Researcher: The target is a bacterial DUF4248 domain-containing protein, with this sequence: MENSLNQNKVWGWGELALMYFPNISQKSATMQLLKWIRVSDELVGQLEKSGWHPGKKYLTPRQKDYIVGHLGEP

The starting binder is a nanobody, numbered sequentially rather than by an antibody scheme: QVQLQESGGGLEQPGGSLRLSCATSGVTFRFPRIGWYRQAPGKQRELVATFILRRNIKYADFVEGRFTISRDNAKNTVYLQMNGLRPEDTAVYYCHALELSPDSFEETDYWGQGTQVTVSS

The two are predicted to dock like this:
Amino acid sequence: MENSLNQNKVWGWGELALMYFPNISQKSATMQLLKWIRVSDELVGQLEKSGWHPGKKYLTPRQKDYIVGHLGEP
Amino acid sequence: QVQLQESGGGLEQPGGSLRLSCATSGVTFRFPRIGWYRQAPGKQRELVATFILRRNIKYADFVEGRFTISRDNAKNTVYLQMNGLRPEDTAVYYCHALELSPDSFEETDYWGQGTQVTVSS
């Protein structure tokens, strides 16, 4: 269940954050998305195992799918 | 200010069931954690069950499959179905929600007033 967003698109980190937290600055949205991710040890673990770390500007499709799988569609 | 209101507590026999409700004044989706804690007299408050983000749930080990957390987002309400009640489940049960401020580093924990659950011995 990972498929209502464009699966083949390379997602910007800020782009995804603004979809979850619209109507605030991109800086605030990225900070908020990171804070939400860090609430879940499981999600942090999945992202780290896949090579993601804070500061990455782009998400692989797998990384985006992990985030959407835990948070739901934006 | 977010308000949390618990209901559904009461006196029950061992092996009995209760369903707790937590009505929230806001959309439950806005909380990266929302769930239930309990506190027995003379003990520290302890986790019972919580949603983590939207799709994951954590249960304390002592739950042993007896309790189920659920929610109805249309009603902004979180539930705890408690089956197989034991005297050691006697406690005040609190609804808890975590809010993360988008414009600061502040975290806010909201607590309800609590609802008493008593299981006779």

Where do they meet?

Modeller: On a mostly helical surface. The binder's CDR1 rests on target Trp36 and Val39, CDR2 extends from there to His70 and Leu71, and CDR3 lies against Gln32 and Lys35. All structures and binding outcomes here are computational estimates, and none has been measured.

Researcher: What happens with Arg54 to Met and Asn56 to Thr in the binder's CDR2?

Modeller: Arg54 shares a backbone hydrogen bond with target His70 and touches Leu71, while Asn56 hydrogen-bonds to His70. Predicted affinity is higher, so this variant becomes the parent sequence, the basis for further swaps and comparisons. Met54 keeps the backbone bond and rests against both target residues, and Thr56 bonds to target Glu42. Binder Arg30 also gains contacts with target Tyr20, Trp36 and Glu73. Either swap could be responsible.

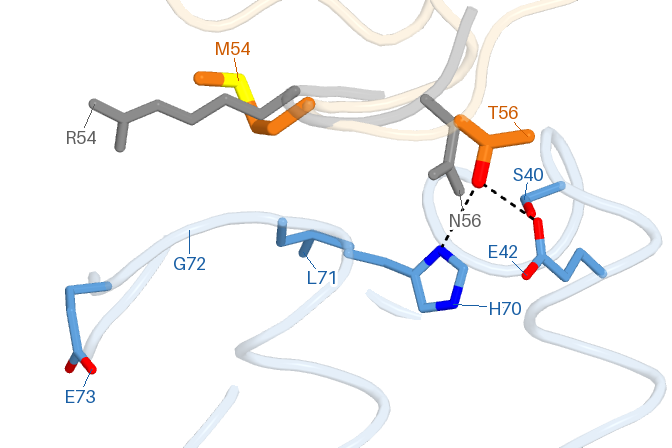
Arg54 to Met and Asn56 to Thr, old side chains gray and new ones orange, with target Glu42, His70 and Leu71 in blue. Only one of the repeated predictions is pictured each time, with dashes for its possible hydrogen bonds; the text goes by what most predictions agree on, which may be fewer bonds.

Researcher: What about Met54 to Arg with Ser101 to Asp?

Modeller: Met54 lies against target His70 and Leu71, and the Ser101 backbone, in CDR3, bonds to target Lys35. The calculation disfavors this pair. Both backbone bonds survive, but position 54 stops packing against His70 and binder Arg30 loses its new contacts, which may explain the decline.

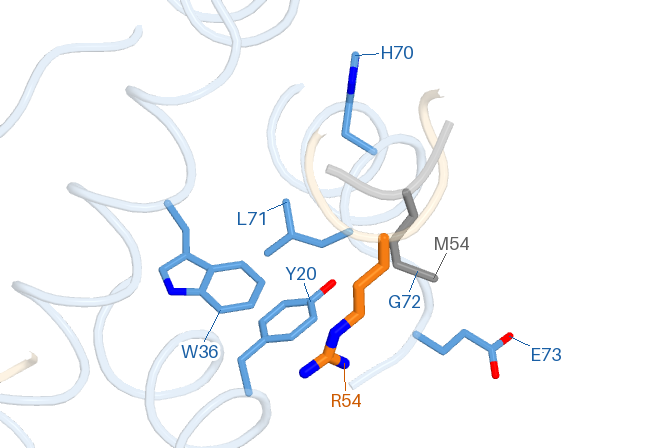
Met54 to Arg, with target Tyr20, Trp36, His70 and Leu71.

Researcher: And Met54 to Ile with Ser101 to Asp?

Modeller: The same contacts with target His70, Leu71 and Lys35 are at stake. This variant is expected to be a far weaker binder. It has no reliable placement on the target, so a poor fit for isoleucine, which branches near the backbone, is only a guess.

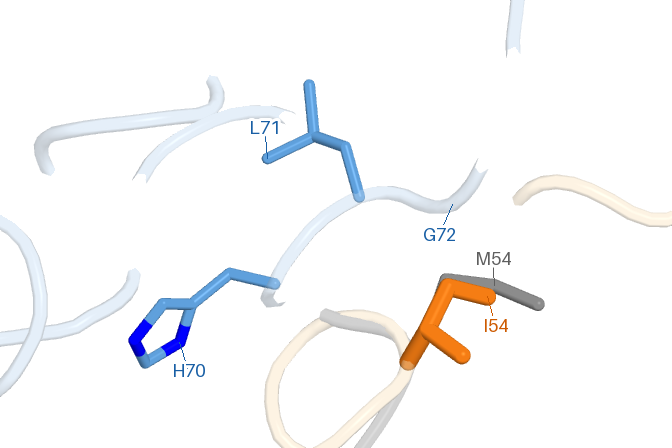
Met54 to Ile beside target His70, Leu71 and Gly72.

Researcher: In CDR1, how do Arg30 to Tyr and Pro32 to Ser fare?

Modeller: Arg30 leans on target Tyr20 and Trp36 and bonds to the backbones of Leu71 and Glu73. Pro32 sits against target Trp36 and Val39. The swaps are predicted to destabilize the complex severely. No dependable structure emerges, though losing arginine's hydrogen bonds or proline's rigid, nonpolar ring could each be costly.

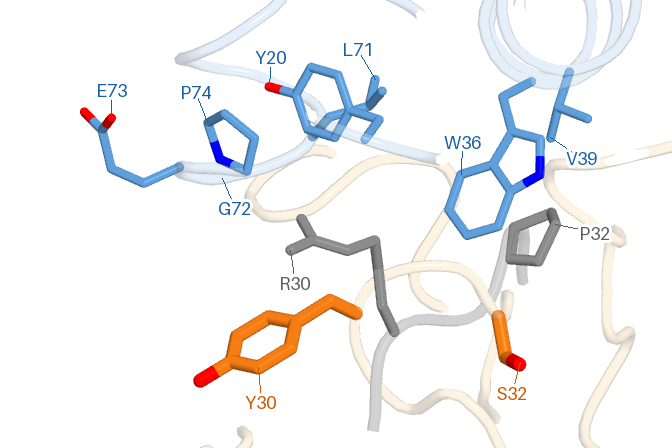
Arg30 to Tyr and Pro32 to Ser, overlaid on the parent's pose near target Tyr20, Trp36, Val39 and Glu73.

Researcher: What about Arg55 to Lys and Leu100 to Thr?

Modeller: Arg55 touches target Gly69. Leu100 nestles against target Lys35 and Trp36, with its backbone bonded to Gln32. Predicted affinity is lower. Lys55 shifts to target His70, and Thr100 adds hydrogen bonds to Gln32 and Trp36 but stops packing against the tryptophan. Polar bonds may be poor compensation for covering that ring, although the lysine could share the blame.

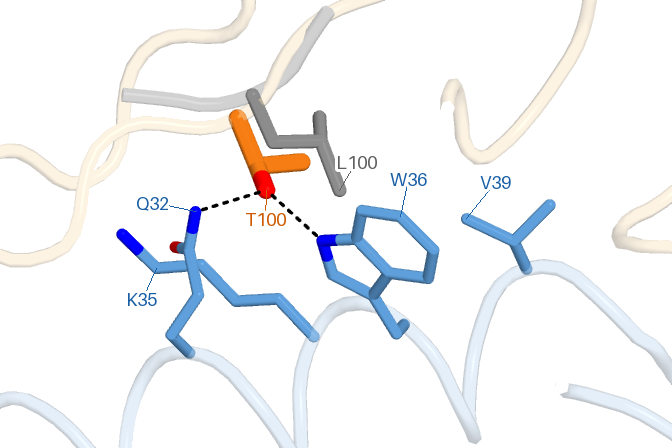
Leu100 to Thr among target Gln32, Lys35 and Trp36.

Researcher: And Arg55 to Asn with Asp109 to His?

Modeller: Arg55 rests on target Gly69, while Asp109 in CDR3 has no lasting target contact. The calculation favors this variant, and it becomes the parent sequence. Asn55 hydrogen-bonds to the Gly69 backbone, and His109 still has no steady partner. A short amide plausibly suits the accessible backbone of a glycine, but the swaps' effects cannot be separated.

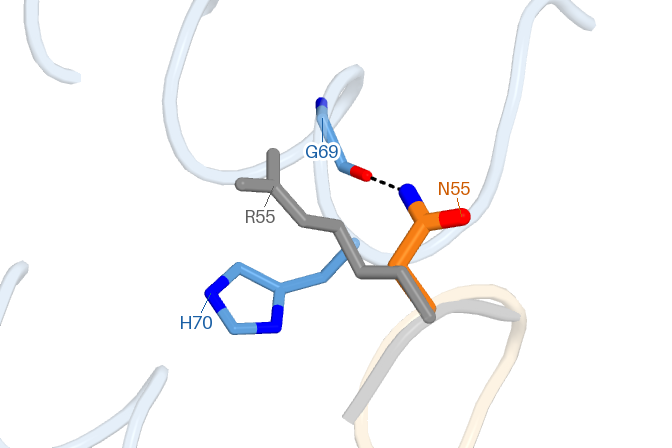
Arg55 to Asn beside target Gly69 and His70.

Researcher: What do Phe31 to Tyr and Leu53 to Met do?

Modeller: Phe31 only grazes target Trp36, whereas Leu53 sits among target Trp36, Val39, Ser40, His70 and Leu71. The pair is predicted to be very harmful. The modelled arrangement is too uncertain to read, but Leu53's central position suggests that flexible methionine may replace it poorly.

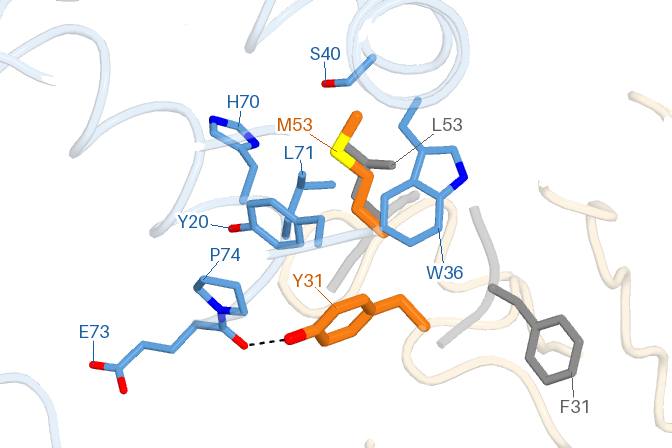
Leu53 to Met and Phe31 to Tyr, with target Trp36, Ser40, His70 and Leu71.

Researcher: How about Arg30 to Leu and Pro32 to Phe?

Modeller: Arg30 contacts target Tyr20, Trp36 and the Glu73 backbone, and Pro32 meets target Trp36 and Val39. Predicted affinity is far lower, with no trustworthy pose. Leucine cannot make arginine's side-chain hydrogen bonds, and phenylalanine may be too large for proline's place.

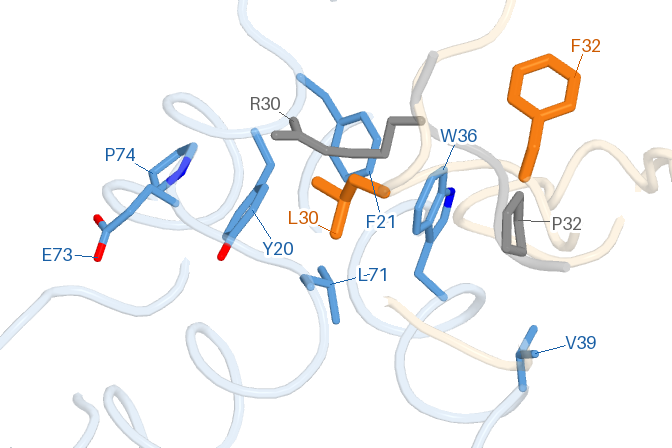
Arg30 to Leu and Pro32 to Phe, superimposed on the parent's pose beside target Tyr20, Trp36 and Val39.

Researcher: In CDR3, what about Leu100 to Ser and Asp103 to Leu?

Modeller: Leu100 covers target Lys35 and Trp36, and Asp103 just brushes target Ser28. The calculation strongly disfavors the variant. Ser100 keeps the backbone bond to target Gln32 and bonds to it through the side chain too, but leucine's packing disappears, and Leu103 finds no steady contact. The lost nonpolar cover again seems the likely cost.

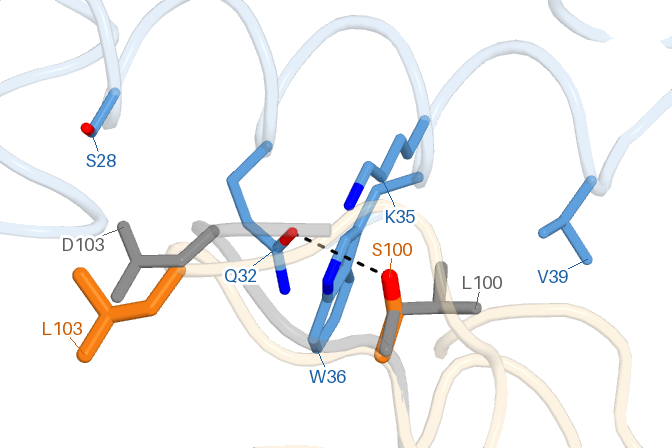
Leu100 to Ser and Asp103 to Leu, with target Ser28, Gln32, Lys35 and Trp36.

Researcher: And Arg30 to Phe with Ile52 to Val?

Modeller: Arg30 spans target Tyr20, Trp36 and Glu73, while Ile52 in CDR2 touches target Val39 and Ser40. This is expected to be a weaker binder. Val52 keeps isoleucine's partners, but Phe30 retains only Trp36, suggesting that arginine's reach and hydrogen bonding matter.

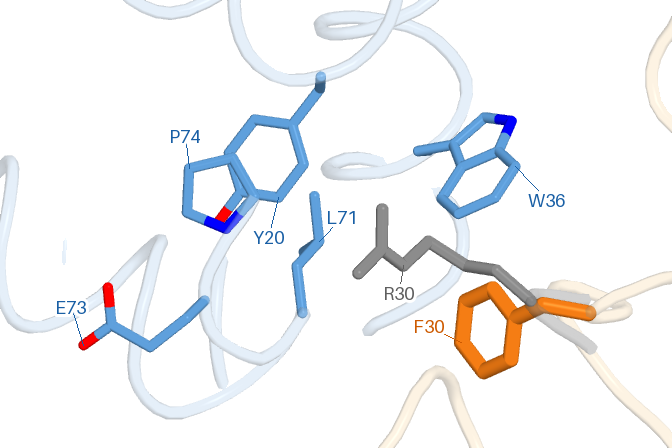
Arg30 to Phe near target Tyr20, Trp36 and Glu73.

Researcher: What comes of Ser101 to Asp and Asp103 to Asn?

Modeller: Ser101 bonds through its backbone to target Lys35, and Asp103 skims target Ser28. Predicted affinity is about the same, so the parent sequence stays. Asp101 keeps the bond, Asn103 has no stable contact, and binder Arg33 stops packing against target Val39. This tolerance hints that position 54 drove the earlier losses involving Asp101.

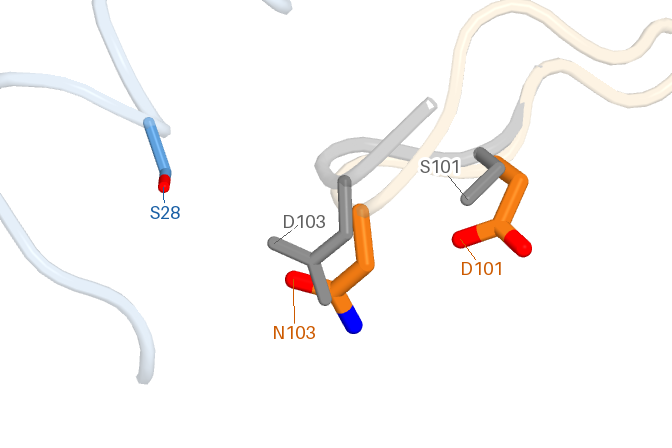
Ser101 to Asp and Asp103 to Asn, with target Ser28.

Researcher: And Met54 to Arg with Ser101 to Pro?

Modeller: Met54 bonds to target His70 and touches Leu71, and Ser101 bonds to target Lys35. The pair is predicted to be harmless but no real gain, and is not kept. Both backbone bonds persist, Arg54 touches target Leu71 and Gly72, and binder Asp103 gains a hydrogen bond to target Ser28. The swaps may each be neutral here, or may cancel.

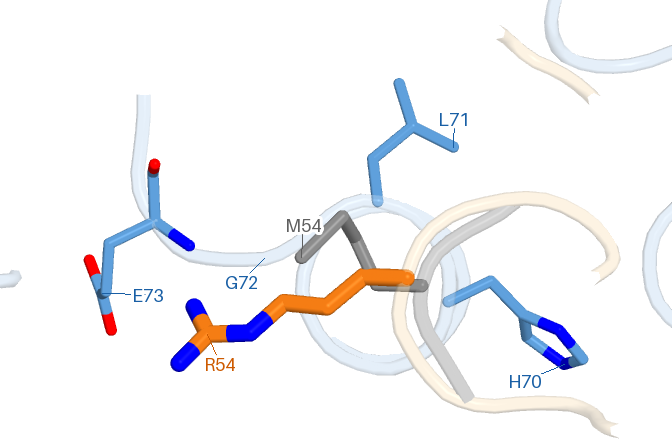
Met54 to Arg beside target His70, Leu71 and Gly72.

Researcher: What about Leu53 to Tyr and Asp103 to Tyr?

Modeller: Leu53 occupies the patch between target Trp36, Val39, Ser40, His70 and Leu71, while Asp103 scarcely reaches target Ser28. These swaps are predicted to destabilize the complex greatly. Yet Tyr53 keeps those partners, reaches target Leu43 and bonds to the backbones of Trp36, Ile37 and Ser40. Tyr103 makes no steady contact, and binder Met54 comes off Leu71. The contacts do not readily explain so large a drop, though the bigger ring may strain CDR2's fit.

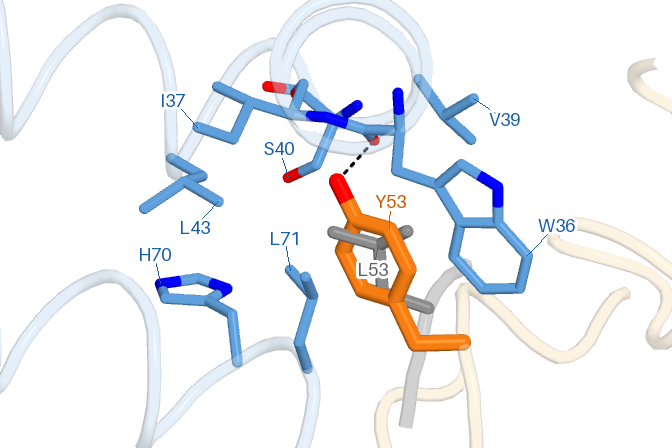
Leu53 to Tyr among target Trp36, Ile37, Ser40, Leu43 and Leu71.

Researcher: How do Met54 to Arg and Asn55 to Arg fare?

Modeller: Met54 engages target His70 and Leu71, and Asn55 bonds to the backbone of target Gly69. Restoring both starting arginines is disfavored by the calculation. Arg54 keeps its backbone bond but trades Leu71 for target Gly72, and Arg55 rests on His70 without the Gly69 bond. Those losses, or the adjacent positive charges, may be responsible.

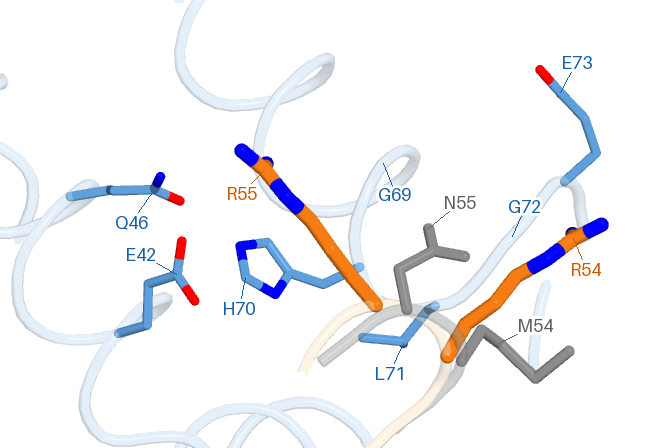
Met54 to Arg and Asn55 to Arg, with target Gly69, His70, Leu71 and Gly72.

Researcher: And Pro32 to Phe with Met54 to Leu?

Modeller: Pro32 lies on target Trp36 and Val39, and Met54 meets target His70 and Leu71. A much weaker binder is expected, and its position on the target is unresolved. Phenylalanine at 32 again accompanies a large loss, which suggests crowding but does not clear Leu54.

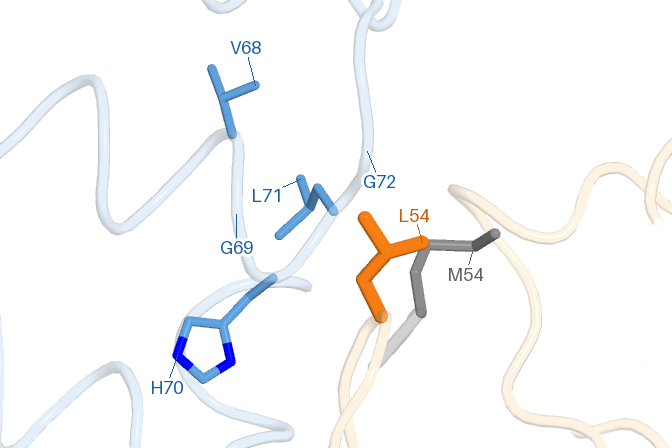
Met54 to Leu, overlaid on the parent's pose near target Gly69, His70 and Leu71.

Researcher: What about Phe31 to Trp and Ser101 to Pro?

Modeller: Phe31 lightly touches target Trp36, and Ser101 has its backbone bond to target Lys35. The pair is predicted to be helpful and joins the parent sequence. Trp31 still only grazes Trp36, and Pro101 keeps the bond. Binder Arg30 gains a hydrogen bond to the target's Leu71 backbone and binder Asp103 bonds to target Ser28, while binder Arg33 no longer packs against target Val39. Proline may stiffen CDR3 and tryptophan may adjust CDR1, but neither effect is isolated.

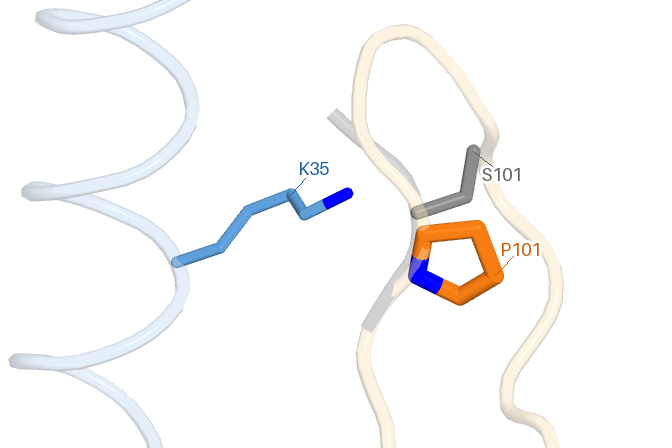
Ser101 to Pro beside target Lys35.

Researcher: What happens with Pro101 to Phe and Pro102 to Asn?

Modeller: Pro101 bonds to target Lys35, and Pro102 rests against target Gln32. Predicted affinity is lower. The replacements keep those contacts, but binder Asp103 loses its bond to target Ser28. That bond appears in both variants introducing Pro101, so a looser loop is a plausible cause.

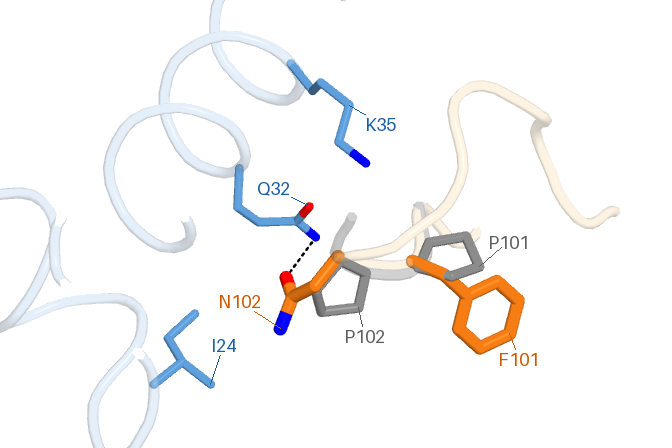
Pro101 to Phe and Pro102 to Asn, with target Ile24, Gln32 and Lys35.

Researcher: And Pro32 to Leu with Pro102 to Tyr?

Modeller: Pro32 touches target Trp36 and Val39, and Pro102 touches target Gln32. The calculation heavily disfavors this variant and gives no reliable geometry. Both loops exchange a compact, rigid residue for a larger one, so either could lose its fit.

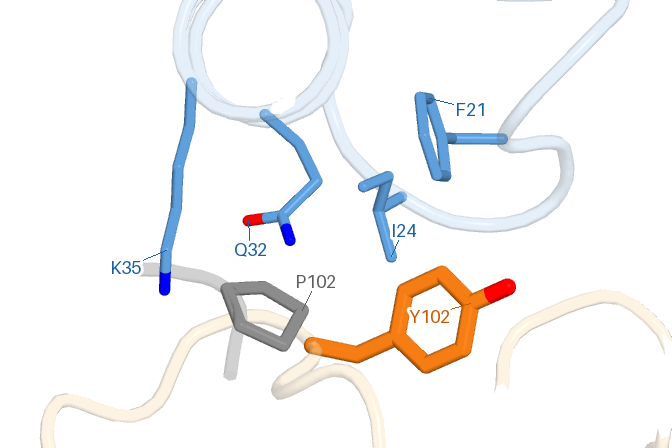
Pro102 to Tyr near target Phe21, Ile24, Gln32 and Lys35.

Researcher: Which design comes out best overall?

Modeller: The one carrying Phe31 to Trp, Arg54 to Met, Arg55 to Asn, Asn56 to Thr, Ser101 to Pro and Asp109 to His. Its predicted affinity is far higher than the starting binder's, and its interface is modelled with confidence. Its sequence is: QVQLQESGGGLEQPGGSLRLSCATSGVTFRWPRIGWYRQAPGKQRELVATFILMNTIKYADFVEGRFTISRDNAKNTVYLQMNGLRPEDTAVYYCHALELPPDSFEETHYWGQGTQVTVSS

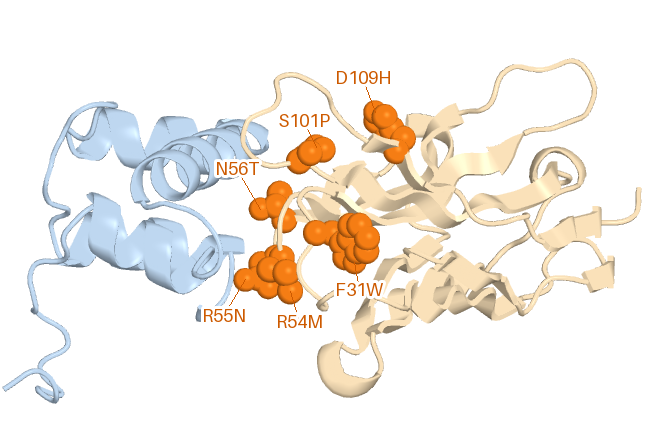
The whole final complex, target pale blue and binder pale orange, with side chains that differ from the start as orange spheres.

Researcher: What does this target want from a binder?

Modeller: The predictions favor closely fitted nonpolar side chains around target Trp36, Val39 and Leu71, supplied by binder Pro32, Ile52, Leu53, Met54 and Leu100. Around them, they favor a long arginine at 30 reaching the target's Leu71 and Glu73 backbones, and short polar residues at 55 and 56 for target Gly69 and Glu42. In CDR3, they favor prolines at 101 and 102, with the loop's backbone bonding to target Gln32 and Lys35, and Asp103 reaching target Ser28.

Because the swaps come in pairs, each preference is an inference. The calculations argue against replacing binder Arg30, Pro32 or Leu53, putting a small polar residue at 100, or placing arginines at both 54 and 55. They favor preserving the fit of the nonpolar core over adding bulk or hydrogen bonds within it.